# Mutations in a minibinder against the Gemmata tail terminator

The target is the tail terminator from Gemmata.

Target sequence: MSDAKFEEWRELFGKAIDAPEVVTFLAKYPEHKIDKPSDGRQHVVAKKHGLELVFGLPDGSHAGGGSARQRVLITAFLNSEAVPKFKSFADLPLGLTFSDGHDELTAKLGAPERVWTADGGAVRSARWRVGDLLLDADYRADQSGTRVFTLMIPTVVKS

Starting binder: MKFSYFEKHMLKKDGEILEENPKEKSKIEDIEVNYIYKVKYEGKKYILYLNAEYEVFYVEEIKE

Folding the sequences together gives this model.
């Protein structure tokens, strides 16, 4: 029923970079780098851990910038080694693995809310709503698994 | 102009596709172009260039 890793993610979304929960989470990735804010967003990257976090305005906008307190976690990229210069993120939530393709994810998560296909019908990506977050999977070109899982707050997505 | 990984992700995923293959282009910066889309996103229009992994690697804003 509950997935402790997913619940940890839910606690982080909507929190500023200096929130206690975020500070505690980032301490698990001591080699992370916090980039300077740009265009209303601030990125935290831990390439050796397959992780990139994006802090931005809760509505997903970037116009007019924002203060550090107004920027909150809006997106997390959980990268596999298929993404250049990243190592695979180890603690995927929801029983996900990077060897999961579309059929495996559909079995684990149910029918996706949205699917992206390329010419010729190949499924390239899918999106699920899981609780109060969105989860994207971007598949490998050869369909052998997932290159990146992305968690997002729903307000950054235009309907 | 430069677009972050997040911005490219959002353009691909949530951009409204206005036209597929709006122009012919085989390579950009020595990278083979596999897909080209014209999209509308947040009131602006863009040409997205995607590689074989279906990733956006180049973005051109259409200024009108």
């Amino acid at each position: 029923m509950s997935d402790a890793k997913f619940e940890e993610w839910r606690e982080l979304f909507g929190k500023a970079i200096d929130a206690p929960e975020v500070v505690t989470f980032l301490a698990k990735y001591p080699e992370h780098k916090i980039d300077k804010p740009s265009d209303g967003r601030q990125h935290v990257v831990a390439k050796k851990h397959g992780l990139e976090l994006v802090f931005g305005l809760p509505d997903g906008s970037h116009a007019g910038g924002g203060s550090a307190r107004q920027r909150v976690l809006i997106t997390a990229f959980l990268n596999s080694e298929a993404v250049p210069k990243f190592k695979s993120f180890a603690d995927l939530p929801l029983g996900l693995t990077f060897s999961d393709g579309h059929d495996e994810l559909t079995a684990k998560l149910g029918a996706p809310e949205r699917v992206w296909t390329a010419d010729g019908g190949a499924v390239r990506s899918a999106r699920w709503r899981v609780g109060d977050l969105l989860l994207d999977a971007d598949y490998r070109a050869d369909q052998s698994g997932t290159r990146v899982f992305t968690l997002m707050i729903p307000t950054v997505v235009k309907s | 102009m430069k677009f972050s990984y997040f911005e490219k992700h959002m353009l691909k995923k949530d951009g409204e596709i206005l036209e597929e293959n709006p122009k012919e282009k085989s390579k950009i910066e020595d990278i083979e172009v596999n897909y080209i889309y014209k999209v509308k996103y947040e009131g602006k229009k863009y040409i997205l260039y995607l590689n074989a992994e279906y990733e956006v690697f180049y973005v051109e804003e259409i200024k009108e």

All structures and binding effects here are computed predictions, untested by experiment.

## F6Y

The first candidate adds a hydroxyl to Phe6, which sits in the binder's first helix against the target's Arg41, Val54, Ile74, Thr75 and Phe77. For binding, F6Y is predicted to be very harmful, so the starting design remains the template, the best design so far. No reliable pose emerges, but this largely hydrophobic patch probably cannot satisfy a buried hydroxyl.

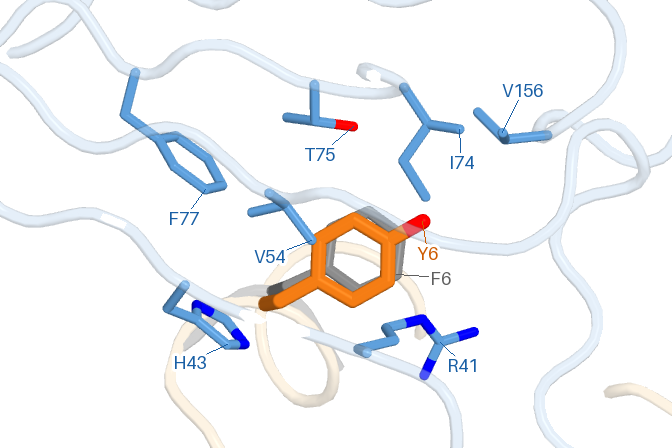
F6Y overlaid on the template's pose, with the old side chain gray, the new one orange, and target residues including Val54, Ile74 and Phe77 blue. The close-ups each come from a single predicted structure, whose polar contacts are dashed; the text counts only contacts that most of the models share.

## E53R

This mutation reverses the charge of binder loop residue Glu53, which hydrogen bonds to the target's Ala141 backbone and lies against its Arg147 in a salt bridge. Judged against the template, E53R confers diminished predicted binding. The bound geometry is uncertain, though repulsion from Arg147 is a plausible cause.

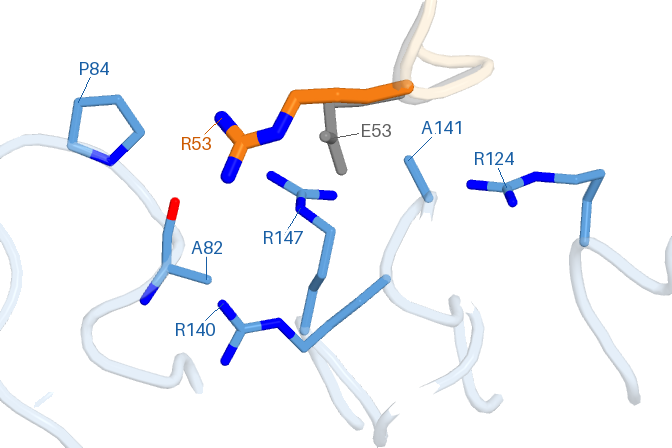
E53R overlaid on the template's pose near target Arg124, Ala141 and Arg147.

## D14W

Asp14, in the binder's helix, pairs with target Arg127 and touches target Val157. Replacing it with tryptophan makes modelled binding much weaker. The variant cannot be placed confidently; it likely suffers from losing the salt bridge and having to accommodate a bulky ring.

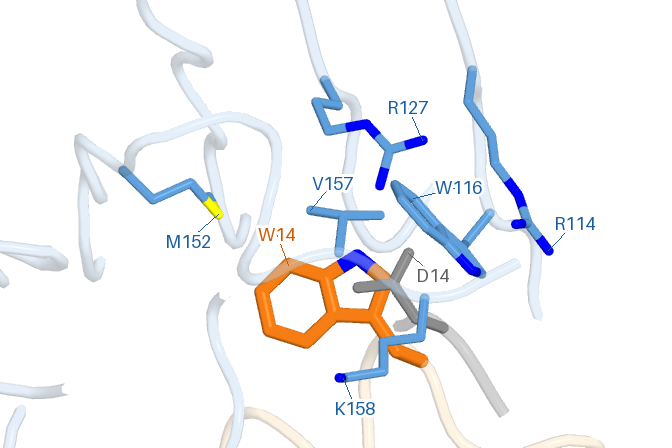
D14W beside target Arg114, Trp116, Arg127 and Val157.

## K13E

The binder's helical Lys13 forms salt bridges with target Asp136 and Asp138. It also makes backbone hydrogen bonds with the target's Arg114 and Trp116, rests on Trp116, hydrogen bonds to Ser125 and sits near the like-charged Arg127. For the K13E variant, we'd expect weaker binding than the template's. There is no dependable pose, but glutamate would presumably repel the aspartates that lysine attracts.

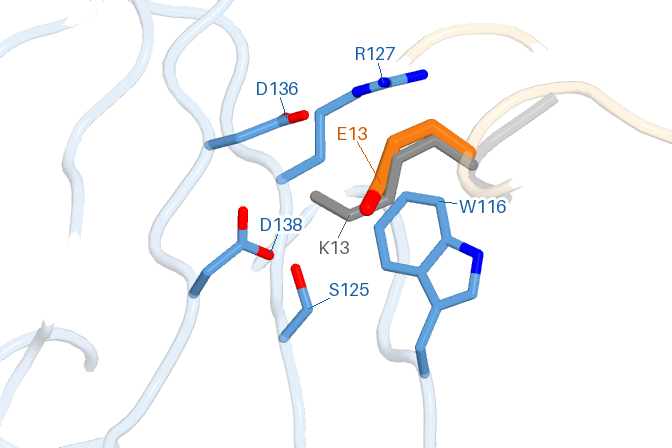
K13E overlaid on the template's pose near target Trp116, Asp136 and Asp138.

## D14E

This candidate lengthens binder Asp14, the partner of target Arg127 and Val157, by one methylene. The mutation is predicted to benefit binding and joins the template. Glu14 keeps those contacts and gains a salt bridge with target Arg114, suggesting that extra reach lets the acid serve both arginines.

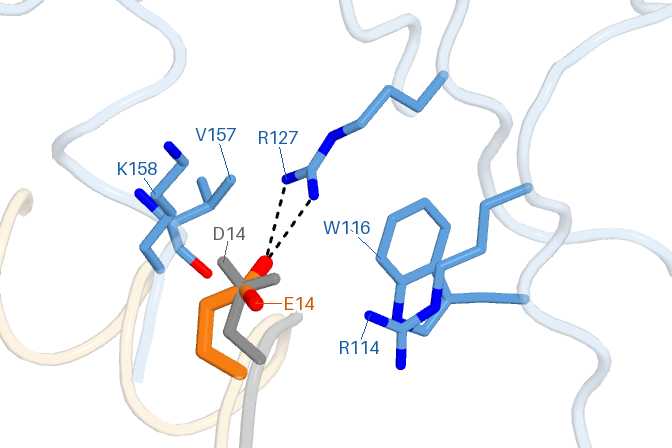
D14E with target Arg114, Arg127 and Val157.

## E55Y

Binder loop residue Glu55 forms a salt bridge with target Arg147, although it lies near the target's acidic Asp138. Compared with the template, E55Y confers greatly diminished predicted binding. Tyrosine only grazes Arg147, and binder Glu53 stops packing against target Ala141. The salt bridge apparently matters more than any repulsion relieved.

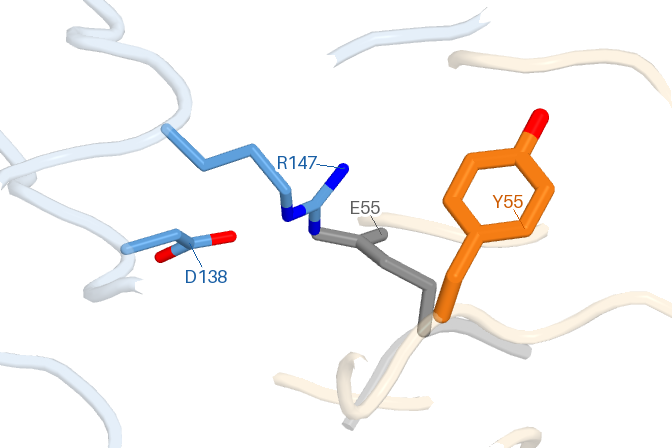
E55Y with target Asp138 and Arg147.

## E20W

Glu20, on the binder's first strand, sits close to another negative charge, target Asp119. E20W makes computed binding weaker. The tryptophan lies against Asp119 and the like-charge pairing is gone, so the contacts don't explain the loss.

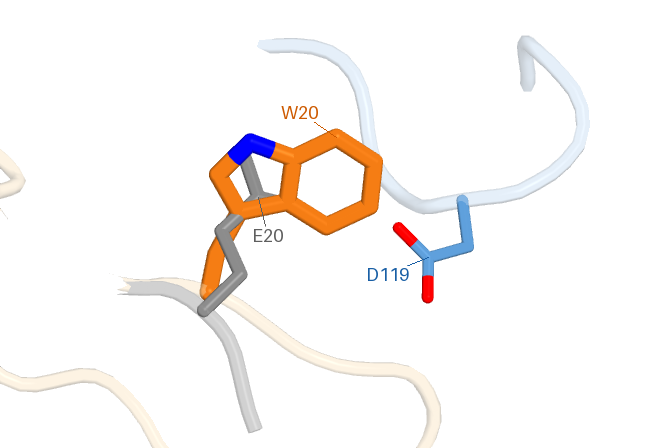
E20W beside target Asp119.

## N51D

Asn51 lies in a binder loop and has no persistent contact with the target. For the N51D variant, we'd expect stronger binding than the template's, and it is carried forward alongside D14E. Aspartate makes no lasting contact either. Longer-range electrostatics or a change in loop conformation could be responsible, but both are guesses.

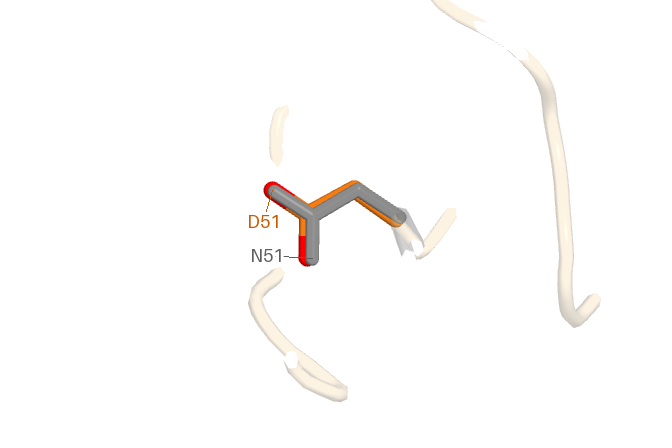
N51D, with no target residue close enough to draw.

## K13R

Here arginine replaces binder Lys13, keeping a positive charge where lysine engages target Asp136, Asp138, Arg114, Trp116 and Ser125. The mutation is predicted to be very harmful to binding. Arg13 retains the Trp116, Ser125 and Asp138 contacts but loses the Asp136 salt bridge and the backbone hydrogen bond with Arg114. Its broad guanidinium group may fit less well than lysine's compact amine.

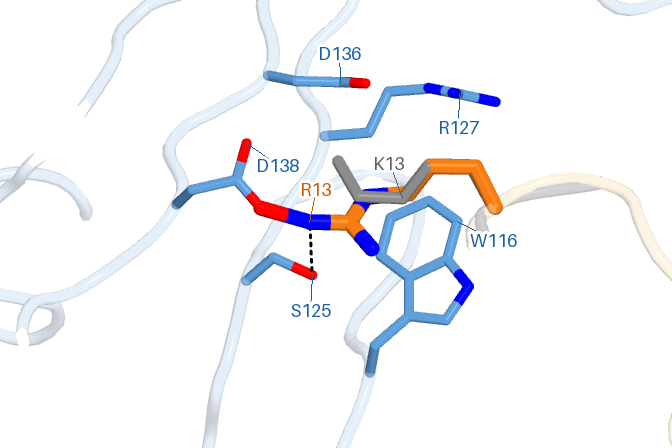
K13R among target Trp116, Ser125, Asp136 and Asp138.

## E53V

A small, branched hydrophobic residue replaces binder Glu53, which holds target Ala141 and Arg147. Judged against the template, E53V confers far poorer predicted binding. The binder adopts a different pose, with Val53 against target His62, suggesting that the carboxylate helps hold the original arrangement.

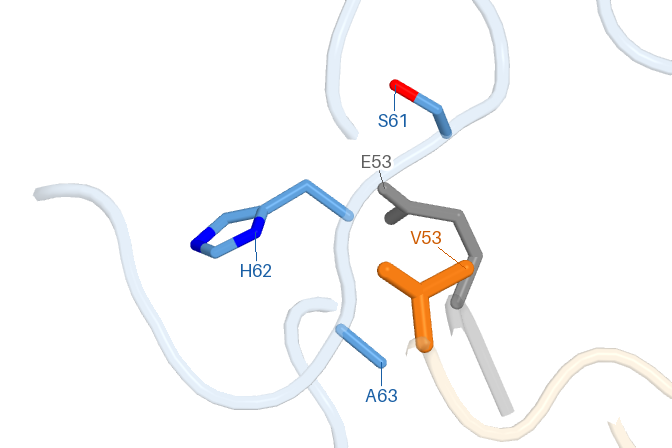
E53V near target Ser61, His62 and Ala63, with the template overlaid on the variant's pose.

## E53L

Leucine puts a longer hydrophobic side chain in place of binder Glu53, beside target Ala141 and Arg147. E53L makes modelled binding much weaker. The pose changes here too, leaving Leu53 touching target Ser61. Extra hydrocarbon seems no substitute for the acid's polar interactions.

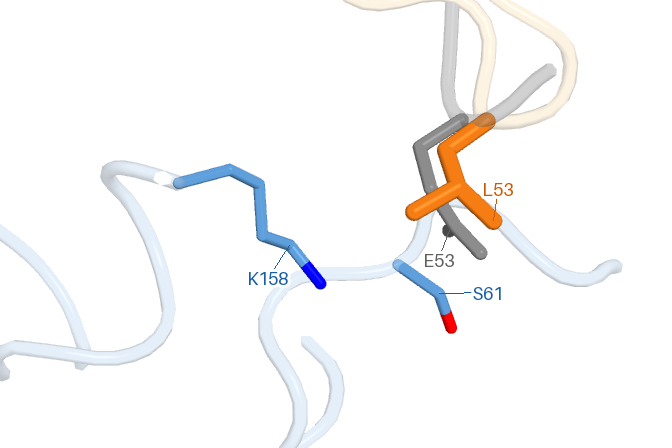
E53L near target Ser61 and Lys158, with the template overlaid on the variant's pose.

## E53D

This mutation shortens binder Glu53 while keeping the carboxylate that faces target Ala141 and Arg147. We'd expect binding about on par with the template's, and Glu53 stays. Asp53 preserves the Ala141 backbone hydrogen bond and the Arg147 contacts. Packing against Ala141 is lost, while binder Phe6 picks up target Ile74. Across the substitutions here, acidity appears to matter more than length.

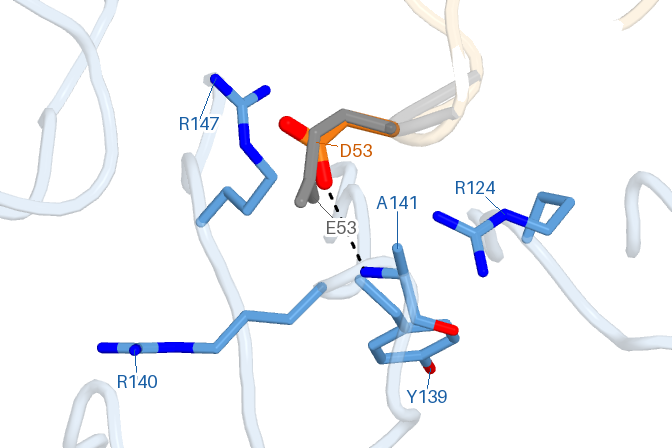
E53D with target Arg124, Ala141 and Arg147.

## Y5R

Tyr5, in the binder's helix, leans on target Phe77. For binding, Y5R is predicted to be beneficial, and it enters the template. Arg5 still touches Phe77 and adds a salt bridge with target Glu52 and a hydrogen bond to target Asn79. Its long stem probably replaces the ring's packing while its tip reaches new polar partners.

Other contacts shift too. Binder Glu7 gains a salt bridge with target Arg41, binder Phe6 trades target Phe77 for Ile74, and binder Glu42 loses a hydrogen bond to target His62. Binder Lys13 is also no longer close to target Arg127.

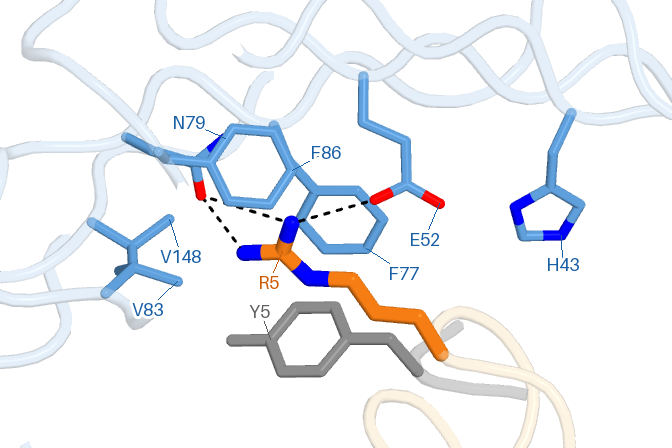
Y5R with target Glu52, Phe77 and Asn79.

## K13I

Binder Lys13 now bridges target Asp136 and Asp138, rests on target Trp116 and makes backbone hydrogen bonds with it and Arg114. Relative to the template, K13I confers diminished predicted binding. Isoleucine keeps only the Trp116 contacts, and binder Glu53 loses a backbone hydrogen bond with target Arg124. Packing alone apparently cannot make up for the missing charge.

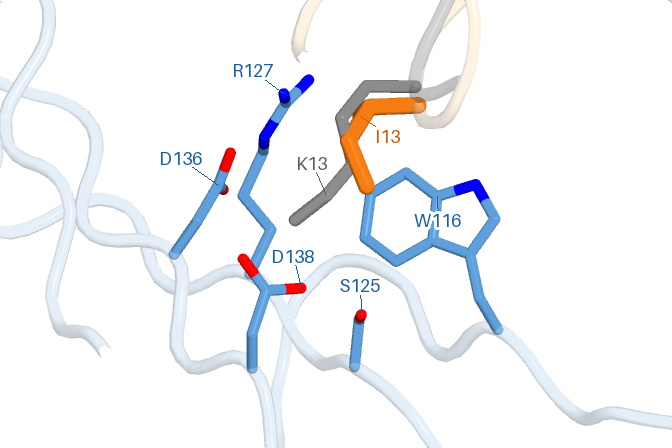
K13I with target Trp116, Asp136 and Asp138.

## K13R again

Arginine replaces the same binder lysine, still paired with target Asp136 and Asp138, this time with Arg5 present. K13R makes computed binding weaker. Yet Arg13 retains all of lysine's contacts and adds a hydrogen bond to target Ser125, while approaching target Arg127. Repulsion there might contribute, but it was absent from the earlier K13R candidate, so the contacts offer no common explanation. A subtler preference for lysine's shape would fit both.

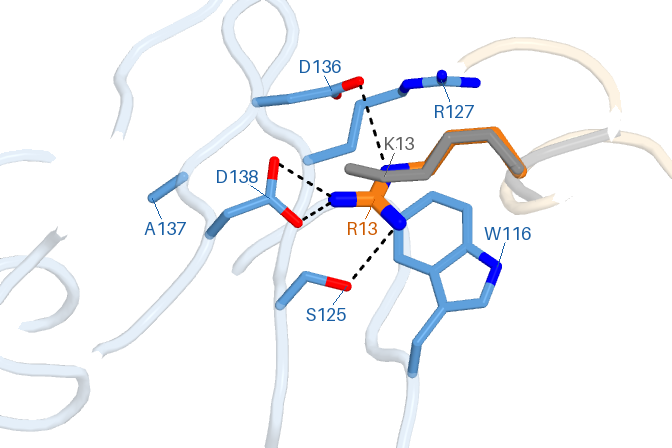
K13R with target Ser125, Arg127, Asp136 and Asp138.

## E14N

Binder Glu14 pairs with target Arg114 and Arg127 and touches target Val157. For the shorter, neutral E14N variant, we'd expect weaker binding than the template's. Asn14 keeps Val157 but offers only a hydrogen bond to Arg127 in place of the salt bridges, and binder Lys13 loses its backbone hydrogen bond with target Trp116. Both charge and reach likely matter here.

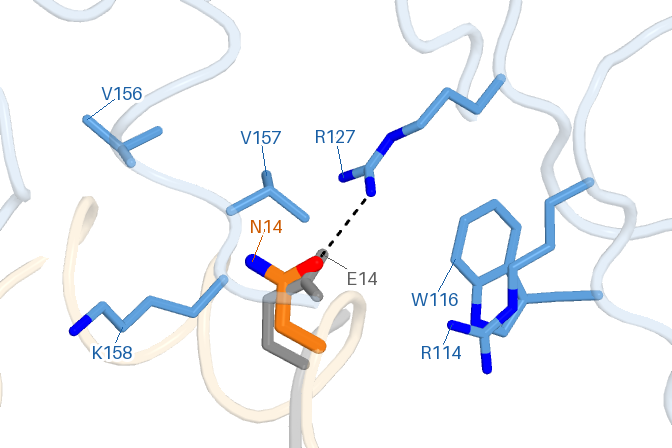
E14N with target Arg114, Arg127 and Val157.

## The final design and what this target wants

The best design overall is Y5R/D14E/N51D, which has a confidently modelled interface and is predicted to bind far better than the starting binder.

Final binder: MKFSRFEKHMLKKEGEILEENPKEKSKIEDIEVNYIYKVKYEGKKYILYLDAEYEVFYVEEIKE

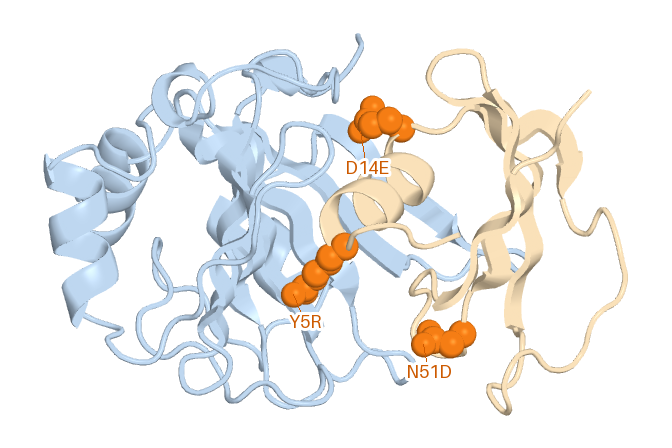
The final complex, with the target pale blue, the binder pale orange and the Y5R/D14E/N51D side chains as orange spheres.

The predictions favor a binder helix that combines hydrophobic packing with well-placed charges. Position 6 prefers phenylalanine to tyrosine against target Val54 and Ile74, and position 5 suits arginine reaching target Glu52 and Asn79. Position 13 does best with lysine facing target Asp136 and Asp138, and position 14 with glutamate spanning target Arg114 and Arg127.

In the binder's loop, the predictions favor acids: glutamate or aspartate at 53 and glutamate at 55, near target Arg147, plus aspartate at 51 despite its lack of steady contact. They argue against reversing the charges at 13 and 53, swapping Lys13 even for arginine, or trading the interface's acidic residues for hydrophobic or aromatic ones.